# Reading mutations in a minibinder against diaminopimelate epimerase

The target is diaminopimelate epimerase from Campylobacterota, an enzyme of bacterial lysine biosynthesis; the sequence may cover just one domain.

Target sequence: MTYTKYSASGNDFVIFHTFVEQDFSSKAIKLCNRTEGIGADGLVALVPSTEADFKWLFYNSDGSVASMCGNATRAVAHYAYNNGLANSSMKFLTQAGLIESIVEGNIVQTQMTKPKAIKEAFEQEGFTWFLIDTGVPHLVAIVDNLEKYDHDICAKMRYEYNANVNLVKVEDKKLFVRTYERGVEGETKACGTGMVACFLRCLDLNLVEEKALVYPISQEELTISKIEGKIYFKGAVKKVFTTSI

Starting binder, a helical protein of 74 residues: MDEFERFLERLLEELDDEEKVLLYEKLKKLNEEELRKIFEFMAREMGIKEITKEQMQRVIDRLEERVEEYRRRQ

Predicted structure:
Amino acid sequence: MTYTKYSASGNDFVIFHTFVEQDFSSKAIKLCNRTEGIGADGLVALVPSTEADFKWLFYNSDGSVASMCGNATRAVAHYAYNNGLANSSMKFLTQAGLIESIVEGNIVQTQMTKPKAIKEAFEQEGFTWFLIDTGVPHLVAIVDNLEKYDHDICAKMRYEYNANVNLVKVEDKKLFVRTYERGVEGETKACGTGMVACFLRCLDLNLVEEKALVYPISQEELTISKIEGKIYFKGAVKKVFTTSI
Amino acid sequence: MDEFERFLERLLEELDDEEKVLLYEKLKKLNEEELRKIFEFMAREMGIKEITKEQMQRVIDRLEERVEEYRRRQ
């Protein structure tokens, strides 16, 4: 069986395609293992679909079914195009329904989950917070300096609201984001759904236009846009290697 | 051997008996348009651009033969 390792914004995935839909949770555990397998955050199997170019089956490294992930969708779209499974403009089935993606070289634009505001803006811990669901819940605070990121404050907010916590600085209509991620329980290099949450909050306040450059702590350049009510997330992916086991 | 025959041989070789059962049971429930989408996905990696109705039926028939053989051994 041939497997391809992808990297997208600091997440890595083992991706393959097969003709038969089945449970790949055991395969995910084995292949995602960092010392005994290929090593990855997750496994994605692409299978035939009657409703789309393909359907994905997405697993975490522990074999559980994974949540929607904008990094995984970008990696999968590039894999599908690179292997002739779809054209550069494609649609595929996920647990969130049909996802649109466009591949241009190593740059992939993918549709993101429809956002839903959860709570009006409120004051707490010295920040003004906004809570929005962009596939998972996110708290957003706009700051003038990202040095205001405080691990203990983020941990407290994460626990109280059961949400990821983001601080965003706006400079020249560009966004600079730091994220404390739920489940990791610490700062991460990049969080796609968090950057979308930051973009939407800043757009609502007229601090950015409907297309903005976003820079996570890794300083990777990403683009978020709102087009006809849909949210798109665009960034580079990397095919790391292909192997047969 | 032509491209379609190579595809068919590879399909039957790559799938184990349980996988053949899963694929057969799915395919026999699909109409022609649905079958075409599935076969286009399955054949794209091998560069096959168009699969006829007769070719699709041959794949289904060959899967059925292998599935029936497997079930008799169980």
């Amino acid at each position: 069986m041939t497997y391809t390792k992808y990297s997208a914004s600091g997440n890595d995935f083992v991706i393959f395609h097969t003709f038969v839909e089945q449970d790949f949770s055991s395969k995910a555990i084995k292949l995602c293992n960092r010392t005994e397998g290929i090593g990855a955050d997750g496994l994605v199997a692409l299978v035939p679909s009657t409703e789309a170019d393909f359907k994905w089956l997405f697993y975490n490294s522990d074999g559980s079914v994974a949540s929607m992930c904008g990094n995984a969708t970008r990696a999968v779209a590039h894999y599908a195009y690179n292997n002739g499974l779809a054209n550069s403009s494609m649609k595929f089935l996920t647990q969130a329904g049909l996802i649109e993606s466009i591949v241009e070289g190593n740059i992939v634009q993918t549709q993101m989950t429809k956002p839903k505001a959860i709570k009006e803006a409120f004051e707490q811990e010295g920040f003004t917070w906004f809570l929005i669901d962009t596939g998972v819940p996110h708290l957003v605070a706009i700051v003038d300096n990202l040095e205001k990121y405080d691990h203990d404050i983020c941990a407290k907010m994460r626990y109280e609201y059961n949400a990821n916590v983001n601080l965003v600085k706006v400079e020249d209509k560009k966004l600079f984001v730091r994220t404390y991620e739920r489940g990791v329980e610490g700062e991460t290099k990049a969080c796609g759904t968090g950057m979308v949450a930051c973009f939407l909050r800043c757009l609502d306040l007229n601090l950015v236009e409907e297309k903005a450059l976003v820079y996570p702590i890794s300083q990777e350049e990403l683009t978020i846009s709102k087009i006809e009510g849909k949210i798109y997330f665009k960034g580079a992916v990397k095919k790391v290697f292909t192997t047969s086991i | 051997m032509d491209e379609f025959e190579r595809f068919l041989e590879r399909l039957l070789e790559e799938l184990d008996d349980e996988e053949k059962v899963l694929l057969y049971e799915k395919l026999k429930k699909l109409n022609e348009e649905e079958l075409r989408k599935i076969f286009e996905f399955m054949a794209r990696e091998m560069g096959i651009k168009e699969i006829t109705k007769e070719q699709m039926q041959r794949v289904i028939d060959r899967l059925e033969e292998r599935v029936e053989e497997y079930r008799r051994r169980q």

The site is mostly loop, spanning target residues Thr18 to Gln22, Pro48 to Phe54 and Gly84 to Asn87, with His17, Leu46 and Val47 contributed by strands. Every structure and binding outcome here is computed, and none is measured. Each design is compared with the current lead, initially the starting binder. Mutations are always in the binder.

## Design 1: E13R/K26W

Is E13R/K26W predicted to impair binding?

Prediction: No, it improves binding. In helix 2, binder Lys26 only grazes target Pro48, whereas Trp26 rests against it. Binder Leu23 also gains contact with target Val20. Position 13, in helix 1, has no lasting target contact as Glu or Arg. Aromatic rings pair well with proline, making Trp26 the likelier contributor, though neither mutation is tested alone. Both carry forward in the new lead.

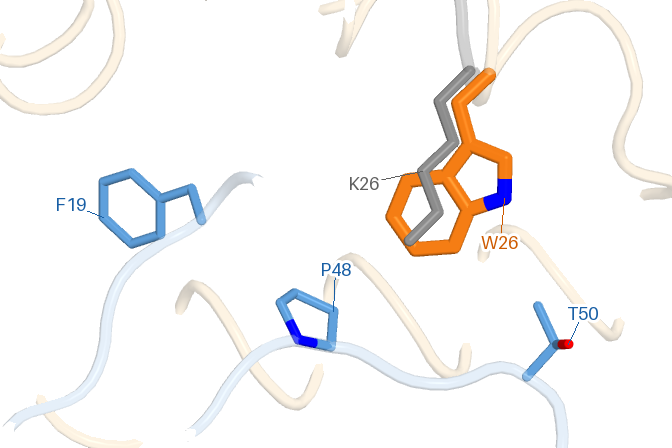
K26W near target Phe19, Pro48 and Thr50, with the old side chain gray, the new one orange and target residues blue. Each close-up shows one of several predicted models, with close polar atoms joined by dashes; the discussion ignores those that don't recur across predictions.

## Design 2: E19D

Before E19D goes on the order sheet, is it expected to hurt binding?

Prediction: Yes, binding suffers. Binder position 19, in helix 2, hydrogen-bonds to target Gln22 as either Glu or Asp, so the contacts do not explain the loss. Aspartate's shorter reach or lower helix propensity may be responsible. Glu19 stays.

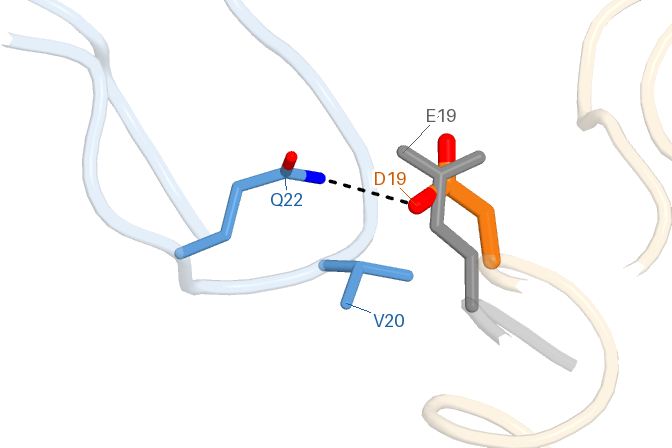
E19D beside target Val20 and Gln22.

## Design 3: K49Y

Would K49Y be predicted to mature affinity?

Prediction: No, affinity stays about flat. Binder position 49 lies in a loop, and neither Lys nor Tyr engages the target consistently. An aromatic ring presumably adds little without a surface to cover. The lead is unchanged.

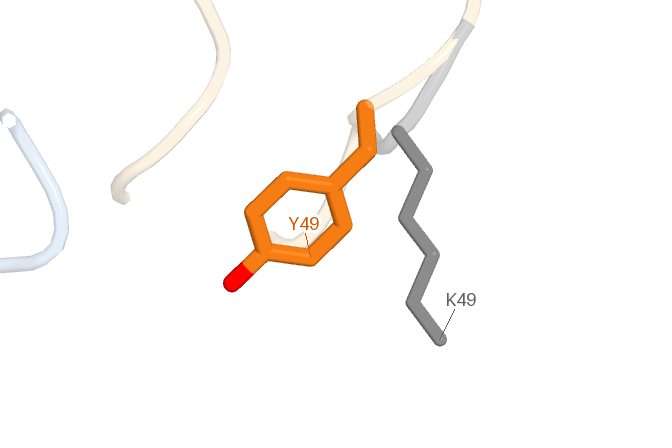
K49Y, with no target residue close enough to be drawn.

## Design 4: R10E/I38A

Is R10E/I38A expected to bind more weakly than the current lead, or more strongly?

Prediction: More strongly, most likely. In helix 1, binder Arg10 brushes target Phe19, while Glu10 has no regular contact. In helix 3, Ile38 lies against target Pro48, Ser49 and Thr50, whereas Ala38 only skims Pro48 and Ser49.

Binder Lys37 loses its hydrogen bond to the Thr50 backbone but reaches target Ala52, and binder Phe41 and Glu45 gain contact with Phe19. The smaller side chain may let helix 3 settle differently, although the mutations' effects cannot be separated. Both join the lead.

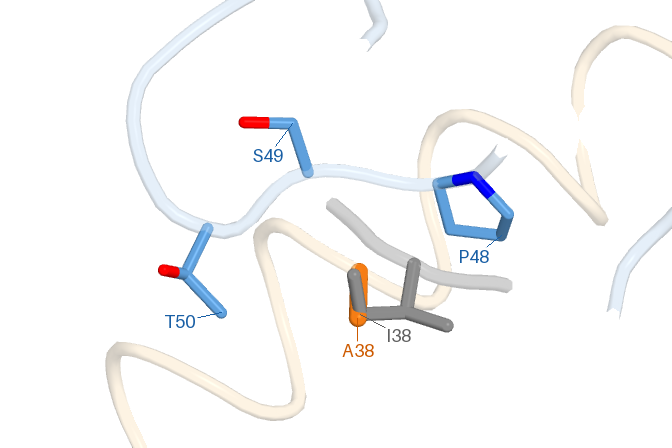
I38A facing target Pro48, Ser49 and Thr50.

## Design 5: E19I/L22M

Is E19I/L22M a predicted upgrade over the current lead?

Prediction: No, it is a large downgrade, and the binder cannot be placed reliably. In the lead, both helix 2 residues touch target Val20, and Glu19 hydrogen-bonds to target Gln22. An isoleucine side chain cannot make that bond, and methionine is more flexible than leucine. Either could matter, but new contacts cannot be read from so uncertain a model. Neither is kept.

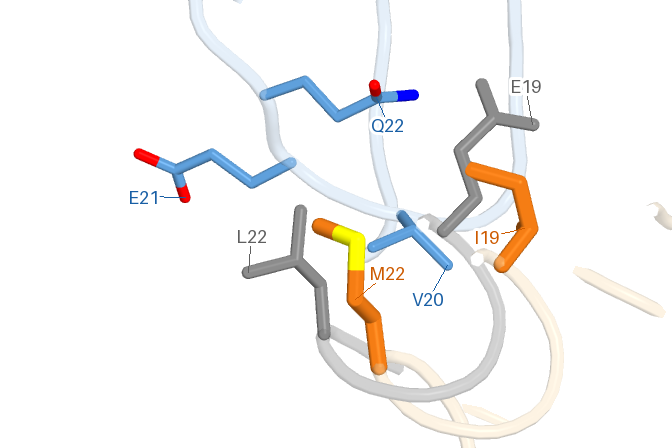
E19I/L22M near target Val20, Glu21 and Gln22.

## Design 6: E19Q/R44K

Would E19Q/R44K be expected to bind better or worse than the current lead?

Prediction: Far worse. Binder Gln19 keeps the hydrogen bond to target Gln22 and leans on that residue, but leaves Val20. In helix 3, Arg44 lies along target Leu85 and Ala86 and hydrogen-bonds to Asn87; Lys44 meets Gly84 and Leu85 without that bond. Binder Glu45 also loses Leu85.

Lysine keeps the charge but lacks arginine's broad hydrogen-bonding group, which may suit this loop. Either mutation could cause the drop, and both are discarded.

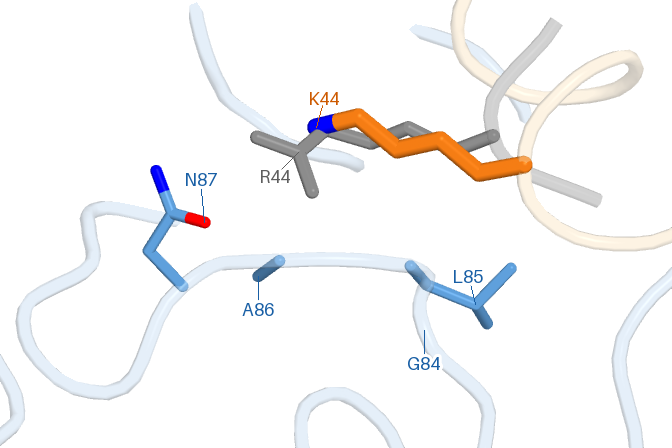
R44K beside target Gly84, Leu85, Ala86 and Asn87.

## Design 7: A38I/E45D

Does A38I/E45D impair modelled binding?

Prediction: Yes, binding is impaired. Binder Ile38 regains its contacts with target Pro48, Ser49 and Thr50, and Lys37 again bonds to the Thr50 backbone. Further along helix 3, Asp45 retains glutamate's hydrogen bond to target His17 but loses Phe19 and Leu85. Binder Leu15, Glu19 and Leu23 all leave target Val20.

Restored bulk may shift the binder, or aspartate may fit poorly beside nonpolar residues. The lead stands.

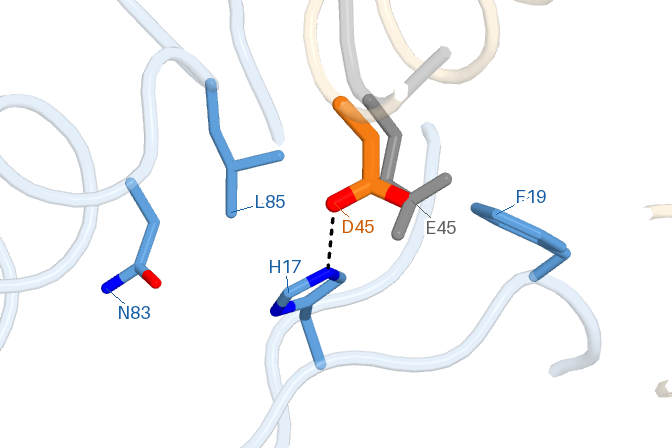
E45D near target His17, Phe19 and Leu85.

## Design 8: L15V

Before ordering L15V, should we expect it to hurt binding?

Prediction: No, it is essentially neutral. In the loop after helix 1, binder Leu15 touches target Val20, while Val15 touches Phe19 instead. Binder Met46 also gains Phe19. One nonpolar contact seems to substitute for another, and Leu15 is retained.

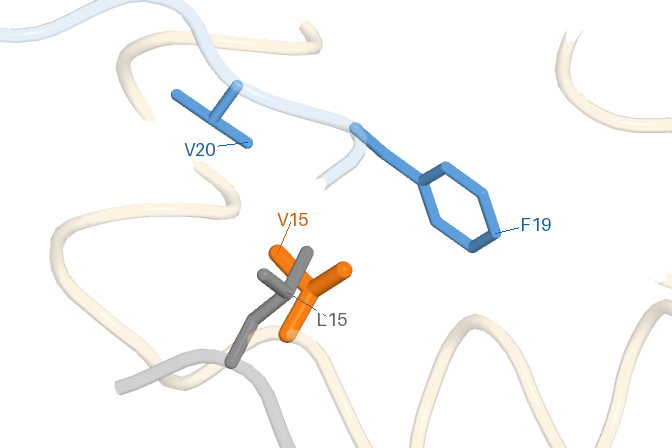
L15V near target Phe19 and Val20.

## Design 9: F41I

Would F41I count as affinity-maturing in the model?

Prediction: No, it erodes affinity severely, leaving no trustworthy bound arrangement. In the lead, binder Phe41 extends from helix 3 into a hydrophobic patch formed by target Phe19, Leu46, Val47, Pro48, Phe54 and Leu85. Isoleucine is also nonpolar, but its shorter, branched shape probably cannot fill the space of a flat ring. Phe41 stays.

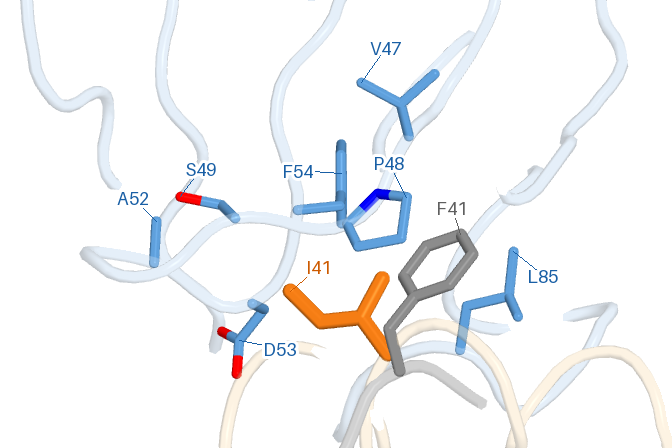
F41I laid onto the earlier design's pose, near target Val47, Pro48, Phe54 and Leu85.

## Design 10: L30F/K37R

Should L30F/K37R bind more weakly or more strongly than the current lead, as modelled?

Prediction: Much more weakly, most likely, with no dependable placement on the target. In the lead, binder Leu30, in the loop after helix 2, touches target Thr50, while Lys37 contacts Thr50 and Ala52. Both replacements are larger and could crowd this target loop, but this design cannot show which matters. Both are dropped.

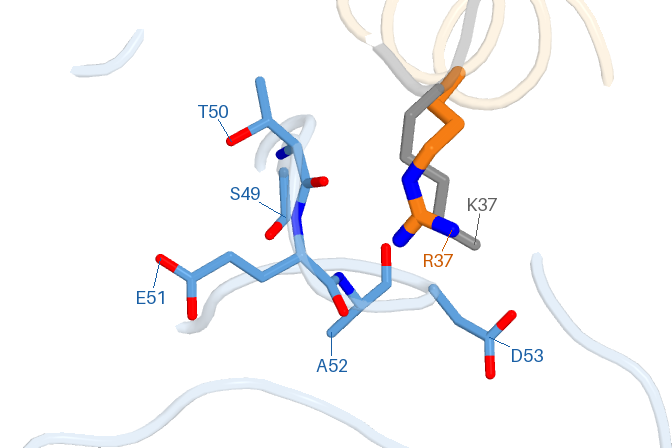
K37R laid onto the earlier design's pose, beside the target loop from Ser49 to Asp53.

## Design 11: E45A

Is E45A a computed upgrade for binding?

Prediction: Yes, it is an upgrade. Binder Glu45 hydrogen-bonds to target His17 and lies against His17, Phe19 and Leu85; Ala45 keeps only Phe19. Binder Lys37 gains a salt bridge to target Asp53 and Met46 reaches Phe19, while Leu15, Glu19 and Leu23 lose Val20.

Holding a carboxylate against this largely nonpolar surface may cost more in lost hydration than the hydrogen bond repays. Alanine also favors a helix. This design becomes the lead.

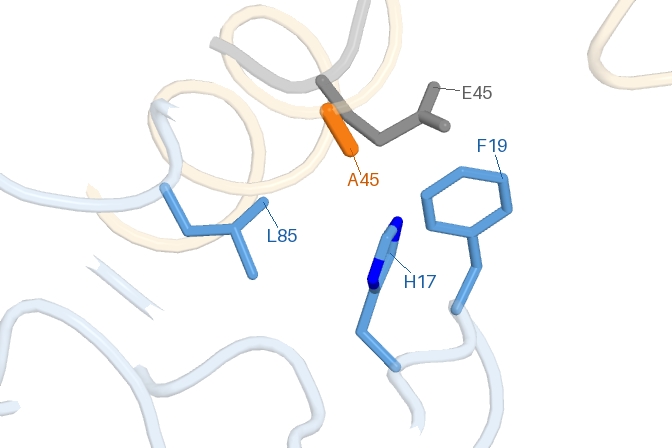
E45A near target His17, Phe19 and Leu85.

## Design 12: K37R

Is K37R alone predicted to bind better or worse than the current lead?

Prediction: Neither; about the same. Binder Arg37 keeps contact with target Thr50 and hydrogen-bonds to its backbone, but gives up lysine's Ala52 contact and Asp53 salt bridge. The exchange appears even. It also points to L30F as the likelier problem in Design 10, although the lead has since changed. Lys37 remains.

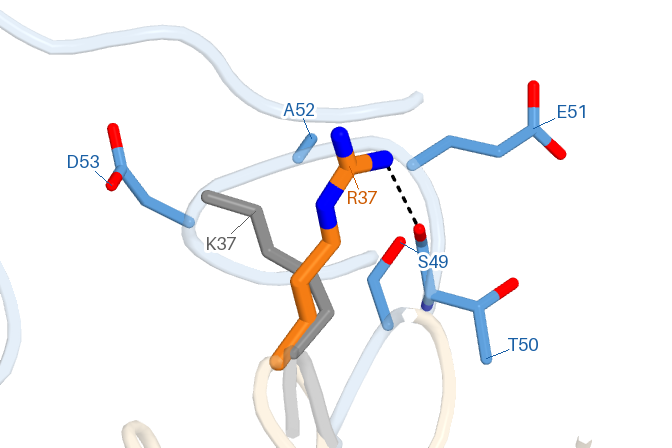
K37R beside target Thr50, Ala52 and Asp53.

## Design 13: L30E/E34R

Is L30E/E34R expected to impair binding?

Prediction: Yes, it weakens binding. Both binder positions still touch target Thr50, and Arg34, in helix 3, adds a hydrogen bond to it. Binder Lys37 reaches target Glu51, Met42 reaches Pro48, and Ala38 forms a backbone-to-backbone hydrogen bond with Ser49.

These gains do not explain the decline. Replacing nonpolar Leu30 with a charge may be costly, but E34R could also contribute. Neither carries forward.

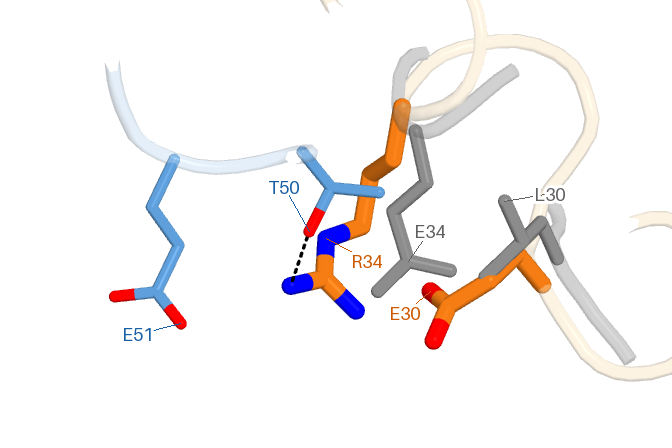
L30E/E34R near target Thr50 and Glu51.

## Design 14: E14K/K37T

Before E14K/K37T is ordered, does the model suggest it hurts binding?

Prediction: Yes, binding suffers. Binder position 14, in helix 1, only grazes target Phe19 with either side chain. Thr37 keeps target Thr50 but loses Ala52 and the Asp53 salt bridge. Binder Arg44 also loses contact with Ala86 and its hydrogen bonds to Asn87 and the Gly84 backbone.

Since arginine is tolerated at 37 without the salt bridge, length or positive charge may matter more than that particular bond. E14K is not ruled out, and the lead holds.

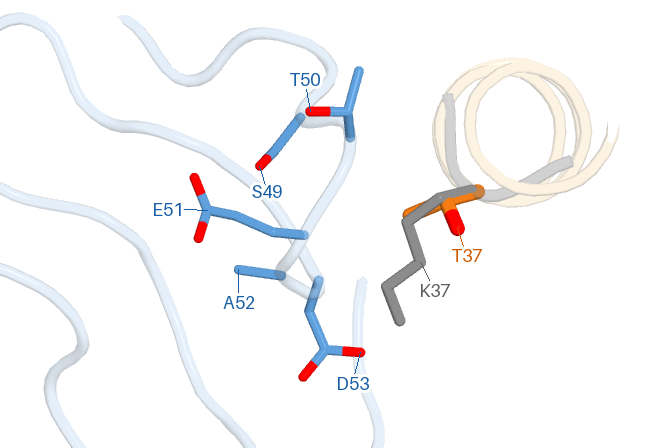
K37T beside target Thr50, Ala52 and Asp53.

## Design 15: A45I

Would A45I be an affinity-maturing change, as computed?

Prediction: No, affinity is roughly level. Binder Ile45 keeps alanine's contact with target Phe19 and adds His17. Elsewhere, binder Leu15 gains Phe19, Leu23 gains Val20 and Met42 gains Pro48. The position evidently has room, and shedding the acid seems to matter more than nonpolar size. Ala45 stays.

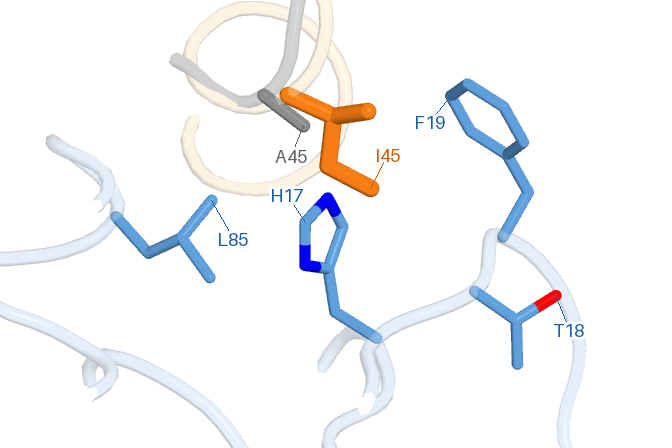
A45I near target His17, Phe19 and Leu85.

## Design 16: F41H/M46Q

Would F41H/M46Q be predicted to bind more weakly or more strongly than the current lead?

Prediction: Far more weakly. Binder His41 keeps target Pro48 and Phe54 and hydrogen-bonds to the Asp53 backbone, but loses Leu46, Val47 and Leu85. Also in helix 3, Gln46 only skims target Phe19, which Met46 rests against. Binder Lys37 loses Ala52 and Asp53, and Ala45 loses Phe19, while Phe7, Met42 and Arg44 gain Phe19, Pro48 and Gly84, respectively.

Both mutations put polar groups against hydrophobic surface, a plausible cause, though their shares are unknown. Neither is adopted.

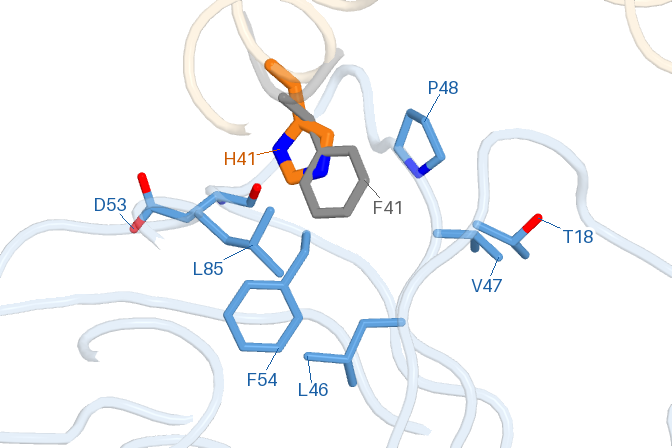
F41H near target Leu46, Val47, Pro48, Asp53, Phe54 and Leu85.

## What this target wants from a binder

The best overall is Design 11, carrying R10E/E13R/K26W/I38A/E45A. Its modelled interface is confident, and its predicted binding is far better than the starting binder's.

Final sequence: MDEFERFLEELLRELDDEEKVLLYEWLKKLNEEELRKAFEFMARAMGIKEITKEQMQRVIDRLEERVEEYRRRQ

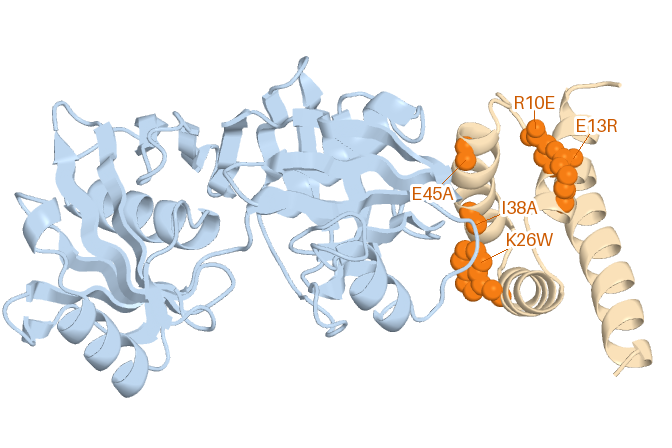
The final complex, with the target pale blue, the binder pale orange and side chains that differ from the start as orange spheres.

The predictions favor a hydrophobic center, with binder Phe41 against target Leu46, Val47, Pro48, Phe54 and Leu85. Binder Leu11, Met42, Ala45 and Met46 cover target Phe19, and Leu22 meets Val20. Position 45 does best with a nonpolar side chain, Ala or Ile. Trp26 over target Pro48 and Thr50, and a small Ala38, are also favored, though each arrives with a second mutation.

Around this center, the models favor long polar side chains on the binder: Glu19 for target Gln22, Lys or Arg at 37 for the Thr50 loop, and Arg44 for Gly84 to Asn87.

The clearest things to avoid are replacing the ring at 41 with isoleucine, shortening Glu19 and keeping an acid at 45. Paired mutations also caution against polar residues at 41 and 46, Thr at 37, Lys at 44, and Phe or Glu in place of Leu30. Added contacts or hydrogen bonds do not by themselves ensure better predicted binding.